The target is a bacterial protein, ATPase associated with various cellular activities AAA_3.

Target sequence: MLERGEVTPCLSAPDLARLREALGLIRVTDQLIEYVVQVVRRTRTDDNVLVGAGPRATQSLLRASRAWAALAGRDFVSPDDVRAVALPVIEHRLLLRPESELEGMRASEVLDRILHEVPVPR

Starting minibinder: RRRFSEEAKVAFVARAFVVVEEALENGDPDVDRLEAMLEGMKSILDDLDEEEDDGEDPERRRRIREFASILIDAIEEILEEERQ

A model of the two together, with the target as the first chain:
Amino acid sequence: MLERGEVTPCLSAPDLARLREALGLIRVTDQLIEYVVQVVRRTRTDDNVLVGAGPRATQSLLRASRAWAALAGRDFVSPDDVRAVALPVIEHRLLLRPESELEGMRASEVLDRILHEVPVPR
Amino acid sequence: RRRFSEEAKVAFVARAFVVVEEALENGDPDVDRLEAMLEGMKSILDDLDEEEDDGEDPERRRRIREFASILIDAIEEILEEERQ
């Protein structure tokens, strides 16, 4: 039996590797990274959230933000890029408290509030 | 006929990149999720092919097509490895 844990699927297509490298060159300031970290942390402390997003969501959000910026033709990430991808990246990592859901609250509303409450750099 | 906004296409492609990268890092891909993303990206390419000259940003459309094509190839390779 072959061990899957040691061998990634053979997806060393040169185009994907070059895309990954190009996205890694897209600039993200330390302040914006801290913004993303704080947004993710706030999902875990919000009064309406039972289970918030974990540290992997920080990595995922930064990756998606870099891809978004690249698709827009930029070599840097802005706070608006983070906001544009936050919902599709984080929504499935949030579990709202049942009482909040019964009152009609949605994950999108919680995320929107958090994105605006955490101080935006610059 | 579904016309996706360019923002929706970009968001989908950006998310697909994250899903592909997570699948490669974890080594236990979610086949159903990858198949759904594959279909979505093919739909985006079909939508781009059907677009008239509507004055939208052709460079952004080219970048979307390039990202989607690369990710489609990557997903197909992952799915092929999962099948015997």
């Amino acid at each position: 039996m072959l061990e899957r844990g040691e061998v990634t699927p053979c997806l060393s297509a040169p185009d994907l590797a070059r895309l990954r490298e190009a996205l890694g060159l897209i600039r993200v300031t330390d302040q914006l990274i801290e913004y993303v970290v704080q947004v993710v942390r706030r999902t875990r402390t919000d009064d309406n959230v039972l289970v918030g997003a974990g540290p992997r969501a920080t990595q995922s959000l930064l990756r998606a933000s870099r891809a978004w910026a690249a698709l827009a033709g930029r070599d840097f990430v802005s706070p608006d890029d983070v906001r544009a991808v936050a919902l599709p990246v984080i929504e499935h990592r949030l579990l709202l408290r049942p009482e909040s859901e019964l009152e009609g609250m949605r994950a999108s509303e919680v995320l929107d509030r958090i994105l605006h409450e955490v101080p935006v750099p610059r | 006929r579904r016309r996706f906004s360019e923002e929706a296409k970009v968001a989908f492609v950006a998310r697909a990149f994250v899903v592909v990268e997570e699948a490669l890092e974890n080594g236990d891909p979610d086949v159903d999720r990858l198949e759904a993303m594959l279909e979505g990206m093919k739909s985006i390419l079909d939508d781009l092919d059907e677009e008239e000259d509507d004055g939208e940003d052709p460079e952004r459309r080219r970048r979307i097509r390039e990202f989607a094509s690369i990710l489609i190839d990557a997903i197909e390779e992952i799915l092929e490895e999962e099948r015997q």

All structures and outcomes here are computed from models of the binding interface rather than measured.

Q: What does the binder substitution E7I, in helix 1, do?

A: Predicted affinity stays about the same, so the starting design is retained. Isoleucine rests against target W68, which the glutamate only grazed, but the closer contact brings no clear benefit.

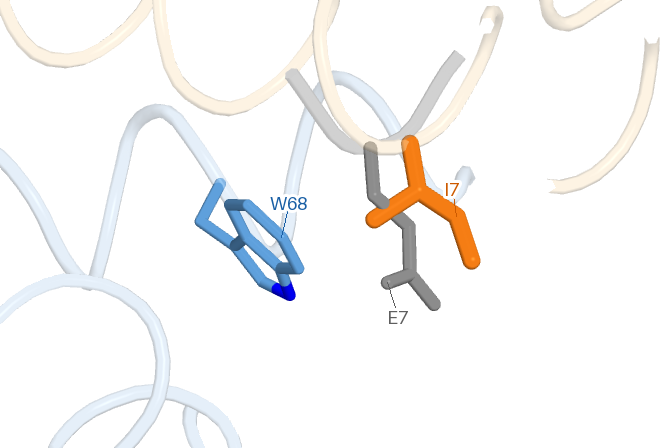
E7I beside target W68, with the old side chain gray, the new one orange and target residues blue. Here and below, any dashes link polar atoms that lie close in one sampled model; the discussion ignores those that don't recur across predictions.

Q: How does A74Y, in binder helix 3, fare?

A: It is predicted to weaken binding and is dropped. Alanine scarcely reaches target L16, whereas tyrosine lies against both S12 and L16. The added contacts do not explain the loss, though a rigid ring may be awkward here.

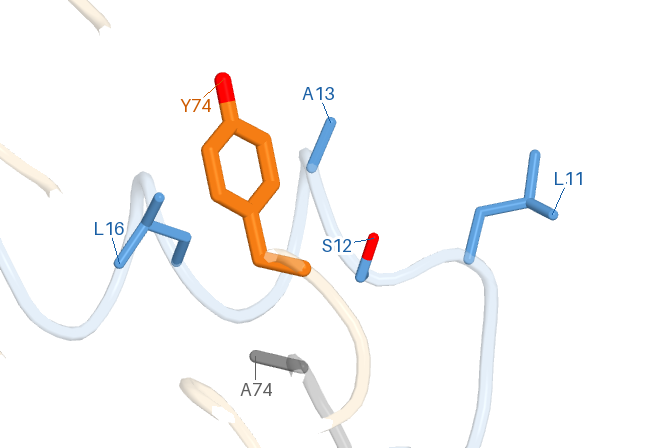
A74Y with target L11, S12, A13 and L16.

Q: What happens when E21M is paired with E81A?

A: Predicted affinity hardly moves, and neither is kept. In helix 1, methionine trades a salt bridge to target R20 for packing against target L16, R20 and R63, possibly an even exchange. Binder position 81, in helix 3, has no stable contact either way.

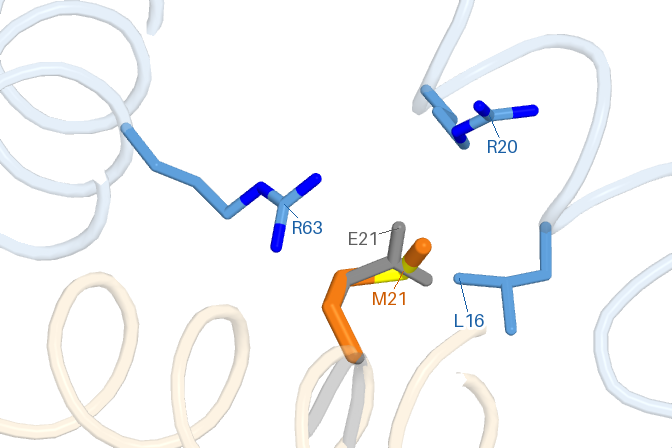
E21M with target L16, R20 and R63.

Q: What about V18L with E25K, both in helix 1?

A: Predicted affinity decreases sharply, and the mutant is discarded. Binder V18 had nestled against target S60, R63 and A64, while E25 formed a salt bridge with that same arginine. The mutant cannot be placed reliably on the target. Leucine may crowd the site and lysine may repel the arginine, but their effects cannot be separated.

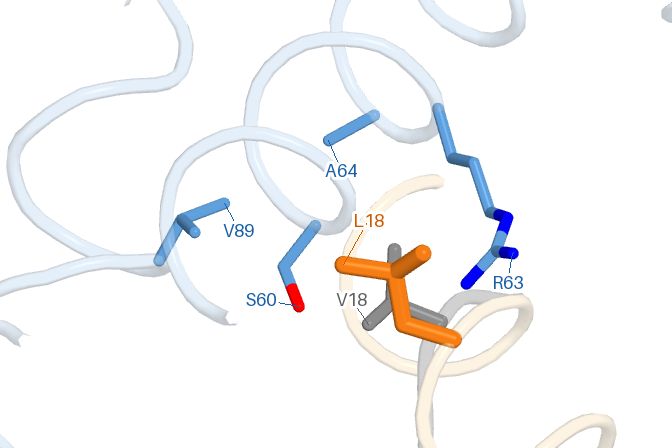
V18L with target S60, R63, A64 and V89.

Q: How does the binder respond to E25I together with R63E in its own helix 3?

A: The pair is predicted to weaken binding greatly and is rejected. Isoleucine cannot keep the salt bridge to target R63. The binder's R63 had lain against target L71 and G73 and hydrogen-bonded to the L71 backbone, a donor role glutamate cannot fill. Either loss could matter, and the mutant's modelled position is too uncertain to show new contacts.

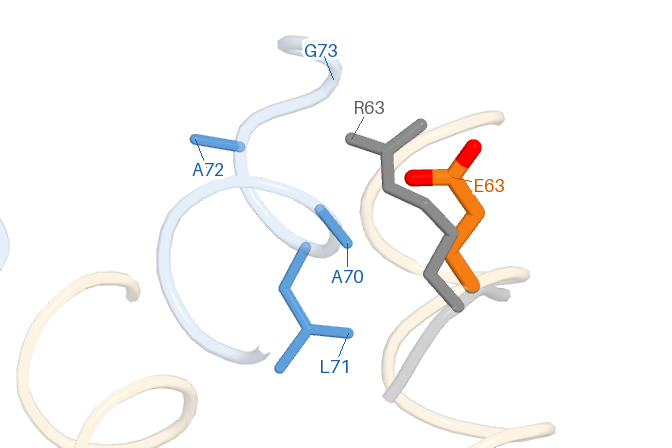
Binder R63E with target A70, L71, A72 and G73.

Q: What is the effect of E82H, near the end of helix 3?

A: Predicted binding is essentially unchanged, and the starting sequence remains the best design so far. Neither side chain makes lasting contact with the target.

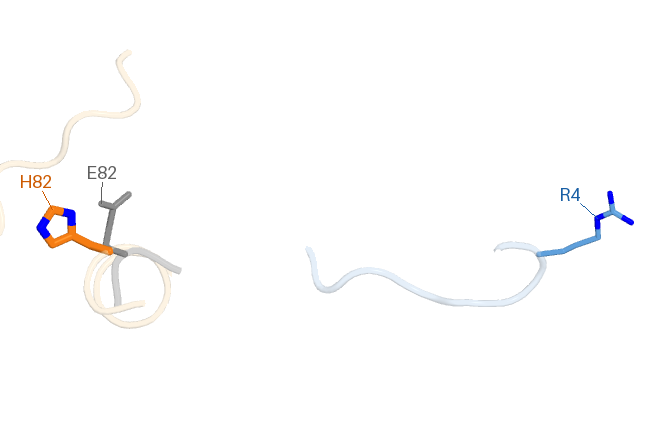
E82H with target R4.

Q: What does R15Y do in helix 1?

A: Predicted affinity increases, making this mutant the best design so far. Arginine packed against target P88, while tyrosine covers both P88 and V89, and binder A14 now meets target W68. An aromatic ring probably suits this nonpolar patch better than a flexible, charged side chain.

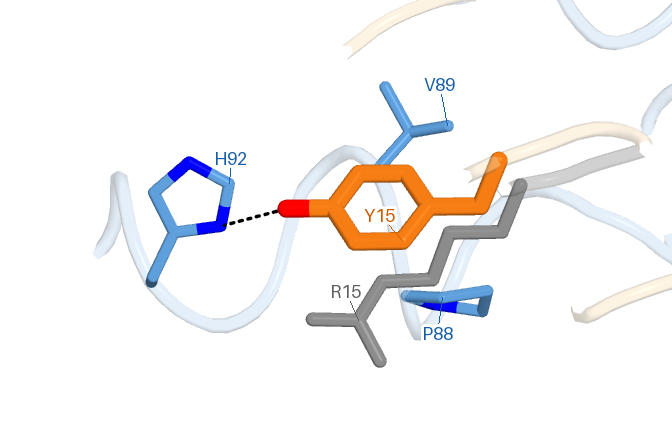
R15Y with target P88, V89 and H92.

Q: With Y15 in place, how does Y15W plus E22Q fare?

A: Binding is predicted to weaken greatly, so Y15 and E22 stay. Tryptophan keeps contact with target P88 and hydrogen-bonds to its backbone, but loses V89. Further along helix 1, glutamine preserves the hydrogen bond to target S60 but, being neutral, gives up the salt bridge to target R93. Either substitution, or both, could be responsible.

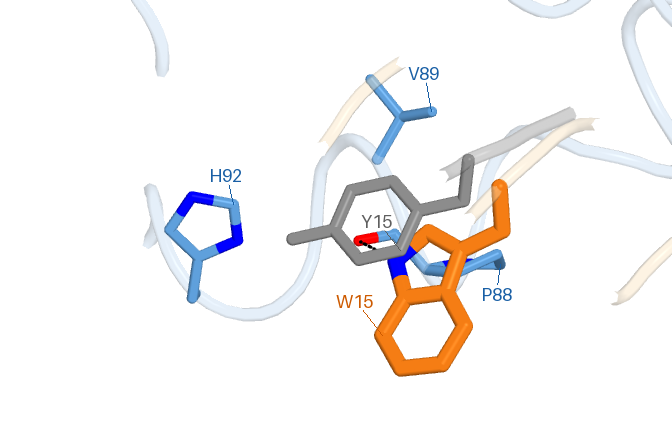
Y15W with target P88, V89 and H92.

Q: What follows from E66D and A74K, both in helix 3?

A: Predicted affinity is about level, and neither is adopted. Binder position 66 has no consistent partner before or after. Lysine reaches target L16, as tyrosine did, which suggests that extra contact from position 74 is not enough to help.

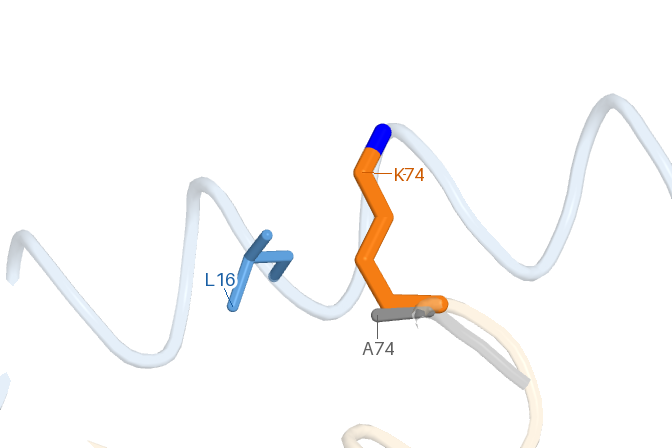
A74K with target L16.

Q: What happens with E21D and I64T?

A: The pair makes little difference to predicted binding and is set aside. Aspartate loses glutamate's packing against target R20 and R63 but forms salt bridges to both, where glutamate bridged only to R20. In helix 3, binder position 64 just brushes target L71 with either side chain.

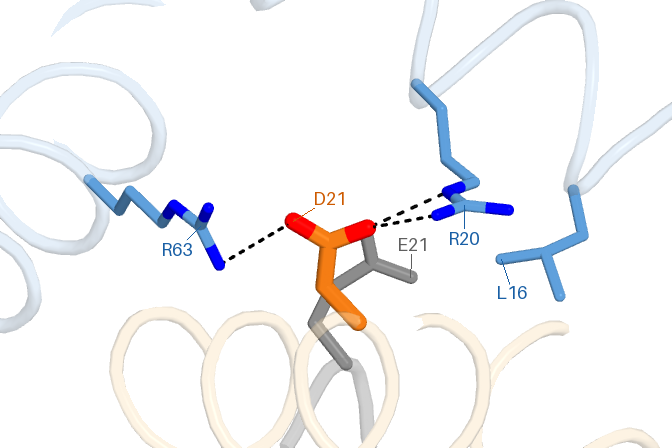
E21D with target L16, R20 and R63.

Q: How does V20A, in helix 1, affect the design?

A: Predicted affinity holds steady, and valine is retained. Both side chains lie at the edge of contact with target L16, so trimming probably costs little. Binder A74 gains contact with that leucine without evident benefit.

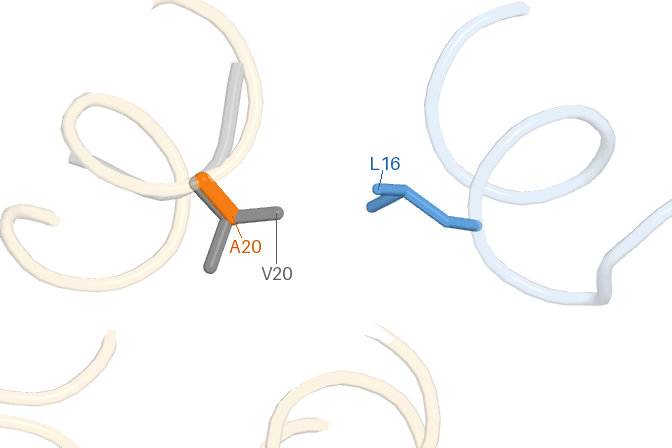
V20A with target L16.

Q: What does E21I do in combination with binder R63D?

A: Predicted affinity decreases steeply, and both are dropped. Isoleucine loses the salt bridge but packs against target L16, R20 and R63, as methionine did harmlessly. Aspartate loses the hydrogen bond to the backbone of target L71 and hardly reaches that residue, and binder A14 leaves target W68. The tolerance of position 21 points toward R63D as the cause, though this mutant does not isolate it.

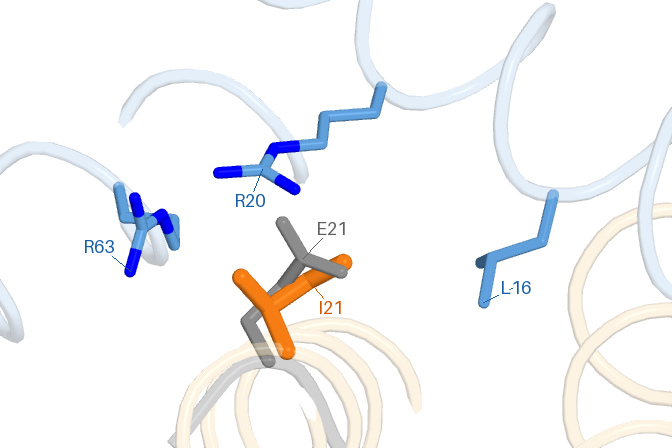
E21I with target L16, R20 and R63.

Q: What about A8E with K9R, early in helix 1?

A: Together they are predicted to strengthen binding, and both join Y15 in the best design so far. Neither position steadily touches the target before or after, although binder N26 gains a hydrogen bond to target R56. The contacts offer no clear explanation, and the effect may be indirect.

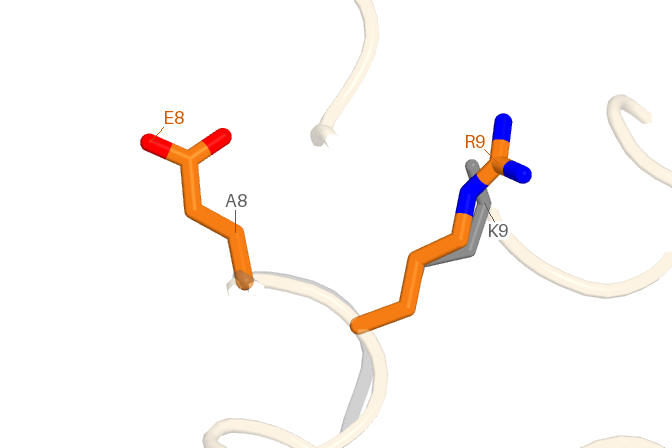
A8E and K9R, with no target residue close enough to be drawn.

Q: What is the effect of D73G in helix 3?

A: Predicted binding is much the same, so aspartate stays. It only skims target S12, whereas glycine hydrogen-bonds to that serine through its own backbone. Glycine's tendency to loosen helices may offset the new bond.

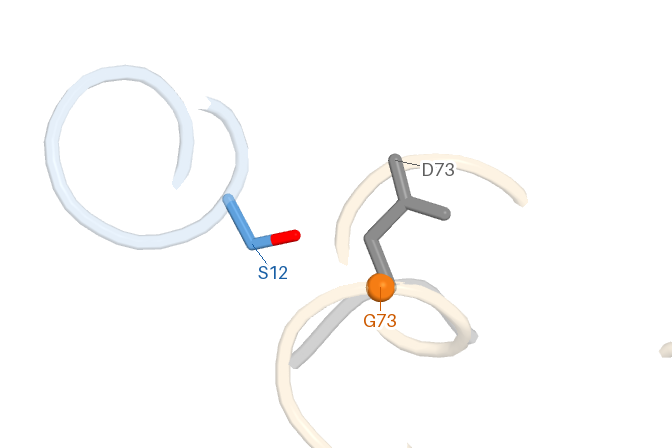
D73G with target S12.

Q: How does binder R63H fare?

A: It is predicted to weaken binding, and arginine is kept. Histidine still lies against target L71 but loses the hydrogen bond to its backbone, and binder N26 loses its bond to target R56. This lone substitution suggests that position 63 needs arginine's long reach as a hydrogen-bond donor, consistent with the mutants carrying acidic residues there.

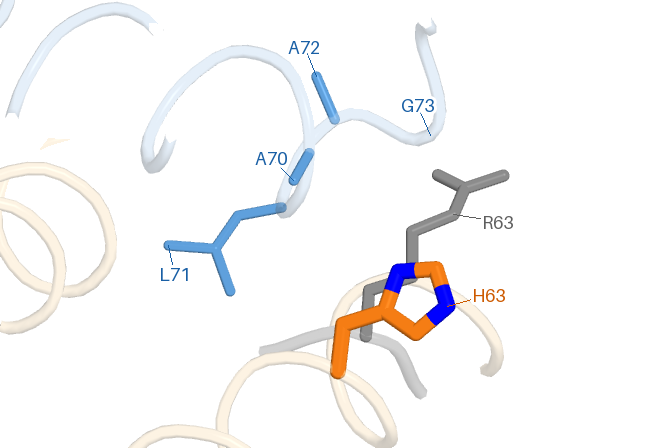
Binder R63H with target A70, L71, A72 and G73.

Q: What happens when I70L accompanies E81K in helix 3?

A: Predicted affinity decreases, and the pair is discarded. Isoleucine sat against target D15 and L16, while leucine keeps D15 but exchanges L16 for L19. Binder position 81 still has no steady partner, so side-chain shape at 70 is the likelier cause, although the charge reversal could contribute.

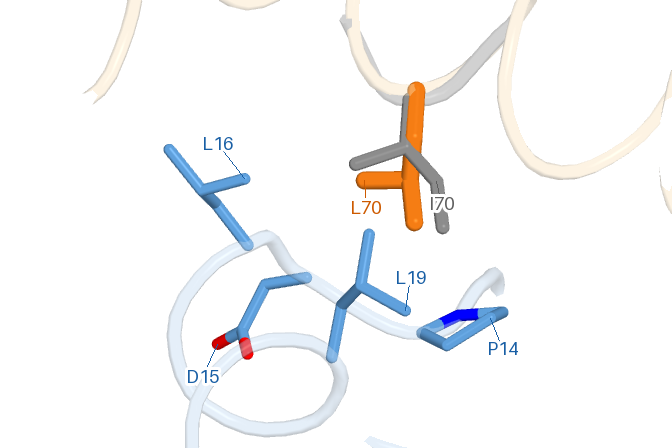
I70L with target P14, D15, L16 and L19.

Q: What do A11T in helix 1 and F67M in helix 3 do together?

A: Predicted affinity increases, and both enter the best design so far. Where alanine simply packed against target W68, threonine hydrogen-bonds to it. Methionine keeps phenylalanine's contacts with target L19 and L71 but gives up L23 and A67, and binder N26 loses its bond to target R56. The gain could come from threonine's hydrogen bond, methionine's flexibility or both.

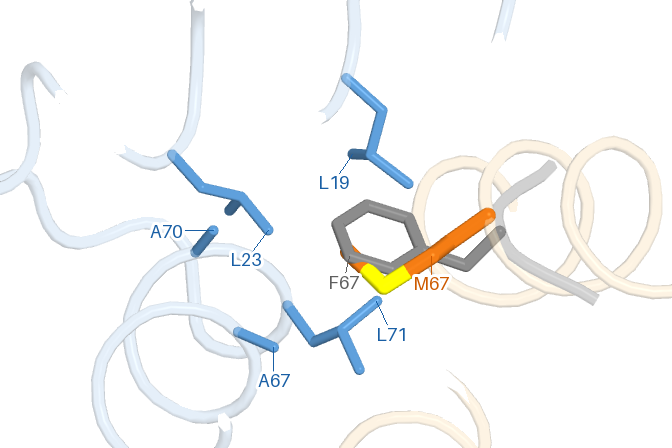
F67M with target L19, L23, A67, A70 and L71.

Q: How does V10L with E21Y, both in helix 1, fare?

A: Predicted affinity is little changed, and neither is carried forward. Leucine adds target A72 to valine's contacts with W68 and L71. Tyrosine lies against target R20 and R63 and hydrogen-bonds to the latter, but the salt bridges from binder positions 21 and 25 disappear. Gains and losses may cancel.

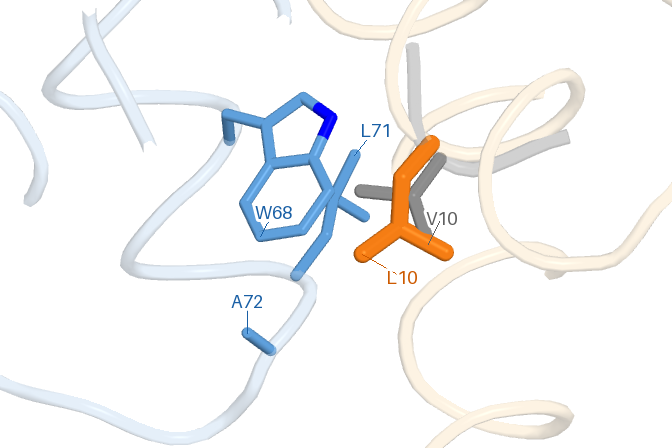
V10L with target W68, L71 and A72.

The best design overall carries A8E, K9R, A11T, R15Y and F67M. Its interface is modelled with confidence, and its predicted binding is far stronger than that of the starting design.

Final sequence: RRRFSEEERVTFVAYAFVVVEEALENGDPDVDRLEAMLEGMKSILDDLDEEEDDGEDPERRRRIREMASILIDAIEEILEEERQ

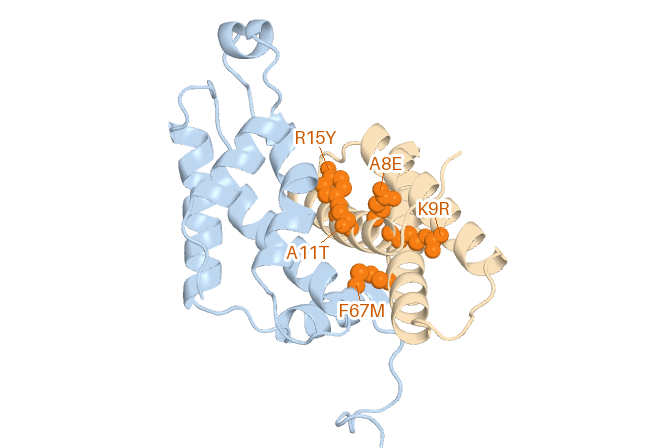
The final complex, with the target pale blue, the binder pale orange and the side chains that differ from the start as orange spheres.

Against this target, the predictions favor nonpolar packing supported by well-placed polar bonds. On binder helix 1, they favor tyrosine at 15 over target P88 and V89, with compact V10, T11, V13 and A14 around target W68 and L71. Binder F17 covers target L19 and L23, V18 fits beside target A64, and acidic E22 and E25 pair with target R93 and R63, respectively. On helix 3, they favor arginine at 63 to reach the backbone of target A70 and L71, with nonpolar M67 and I70 against the target's leucines. Support for T11 with M67, and for E8 with R9, applies only to each pair.

The predictions disfavor replacing binder R63 or putting tyrosine at 74. Mutants that enlarge V18, carry tryptophan at 15 or leucine at 70, or remove the negative charge at 22 or 25 also do poorly, though each carries a second substitution. Binder position 21 accepts varied chemistry, and 7, 20, 73 and 82 tolerate the substitutions tried. Added contact alone does not reliably raise predicted affinity.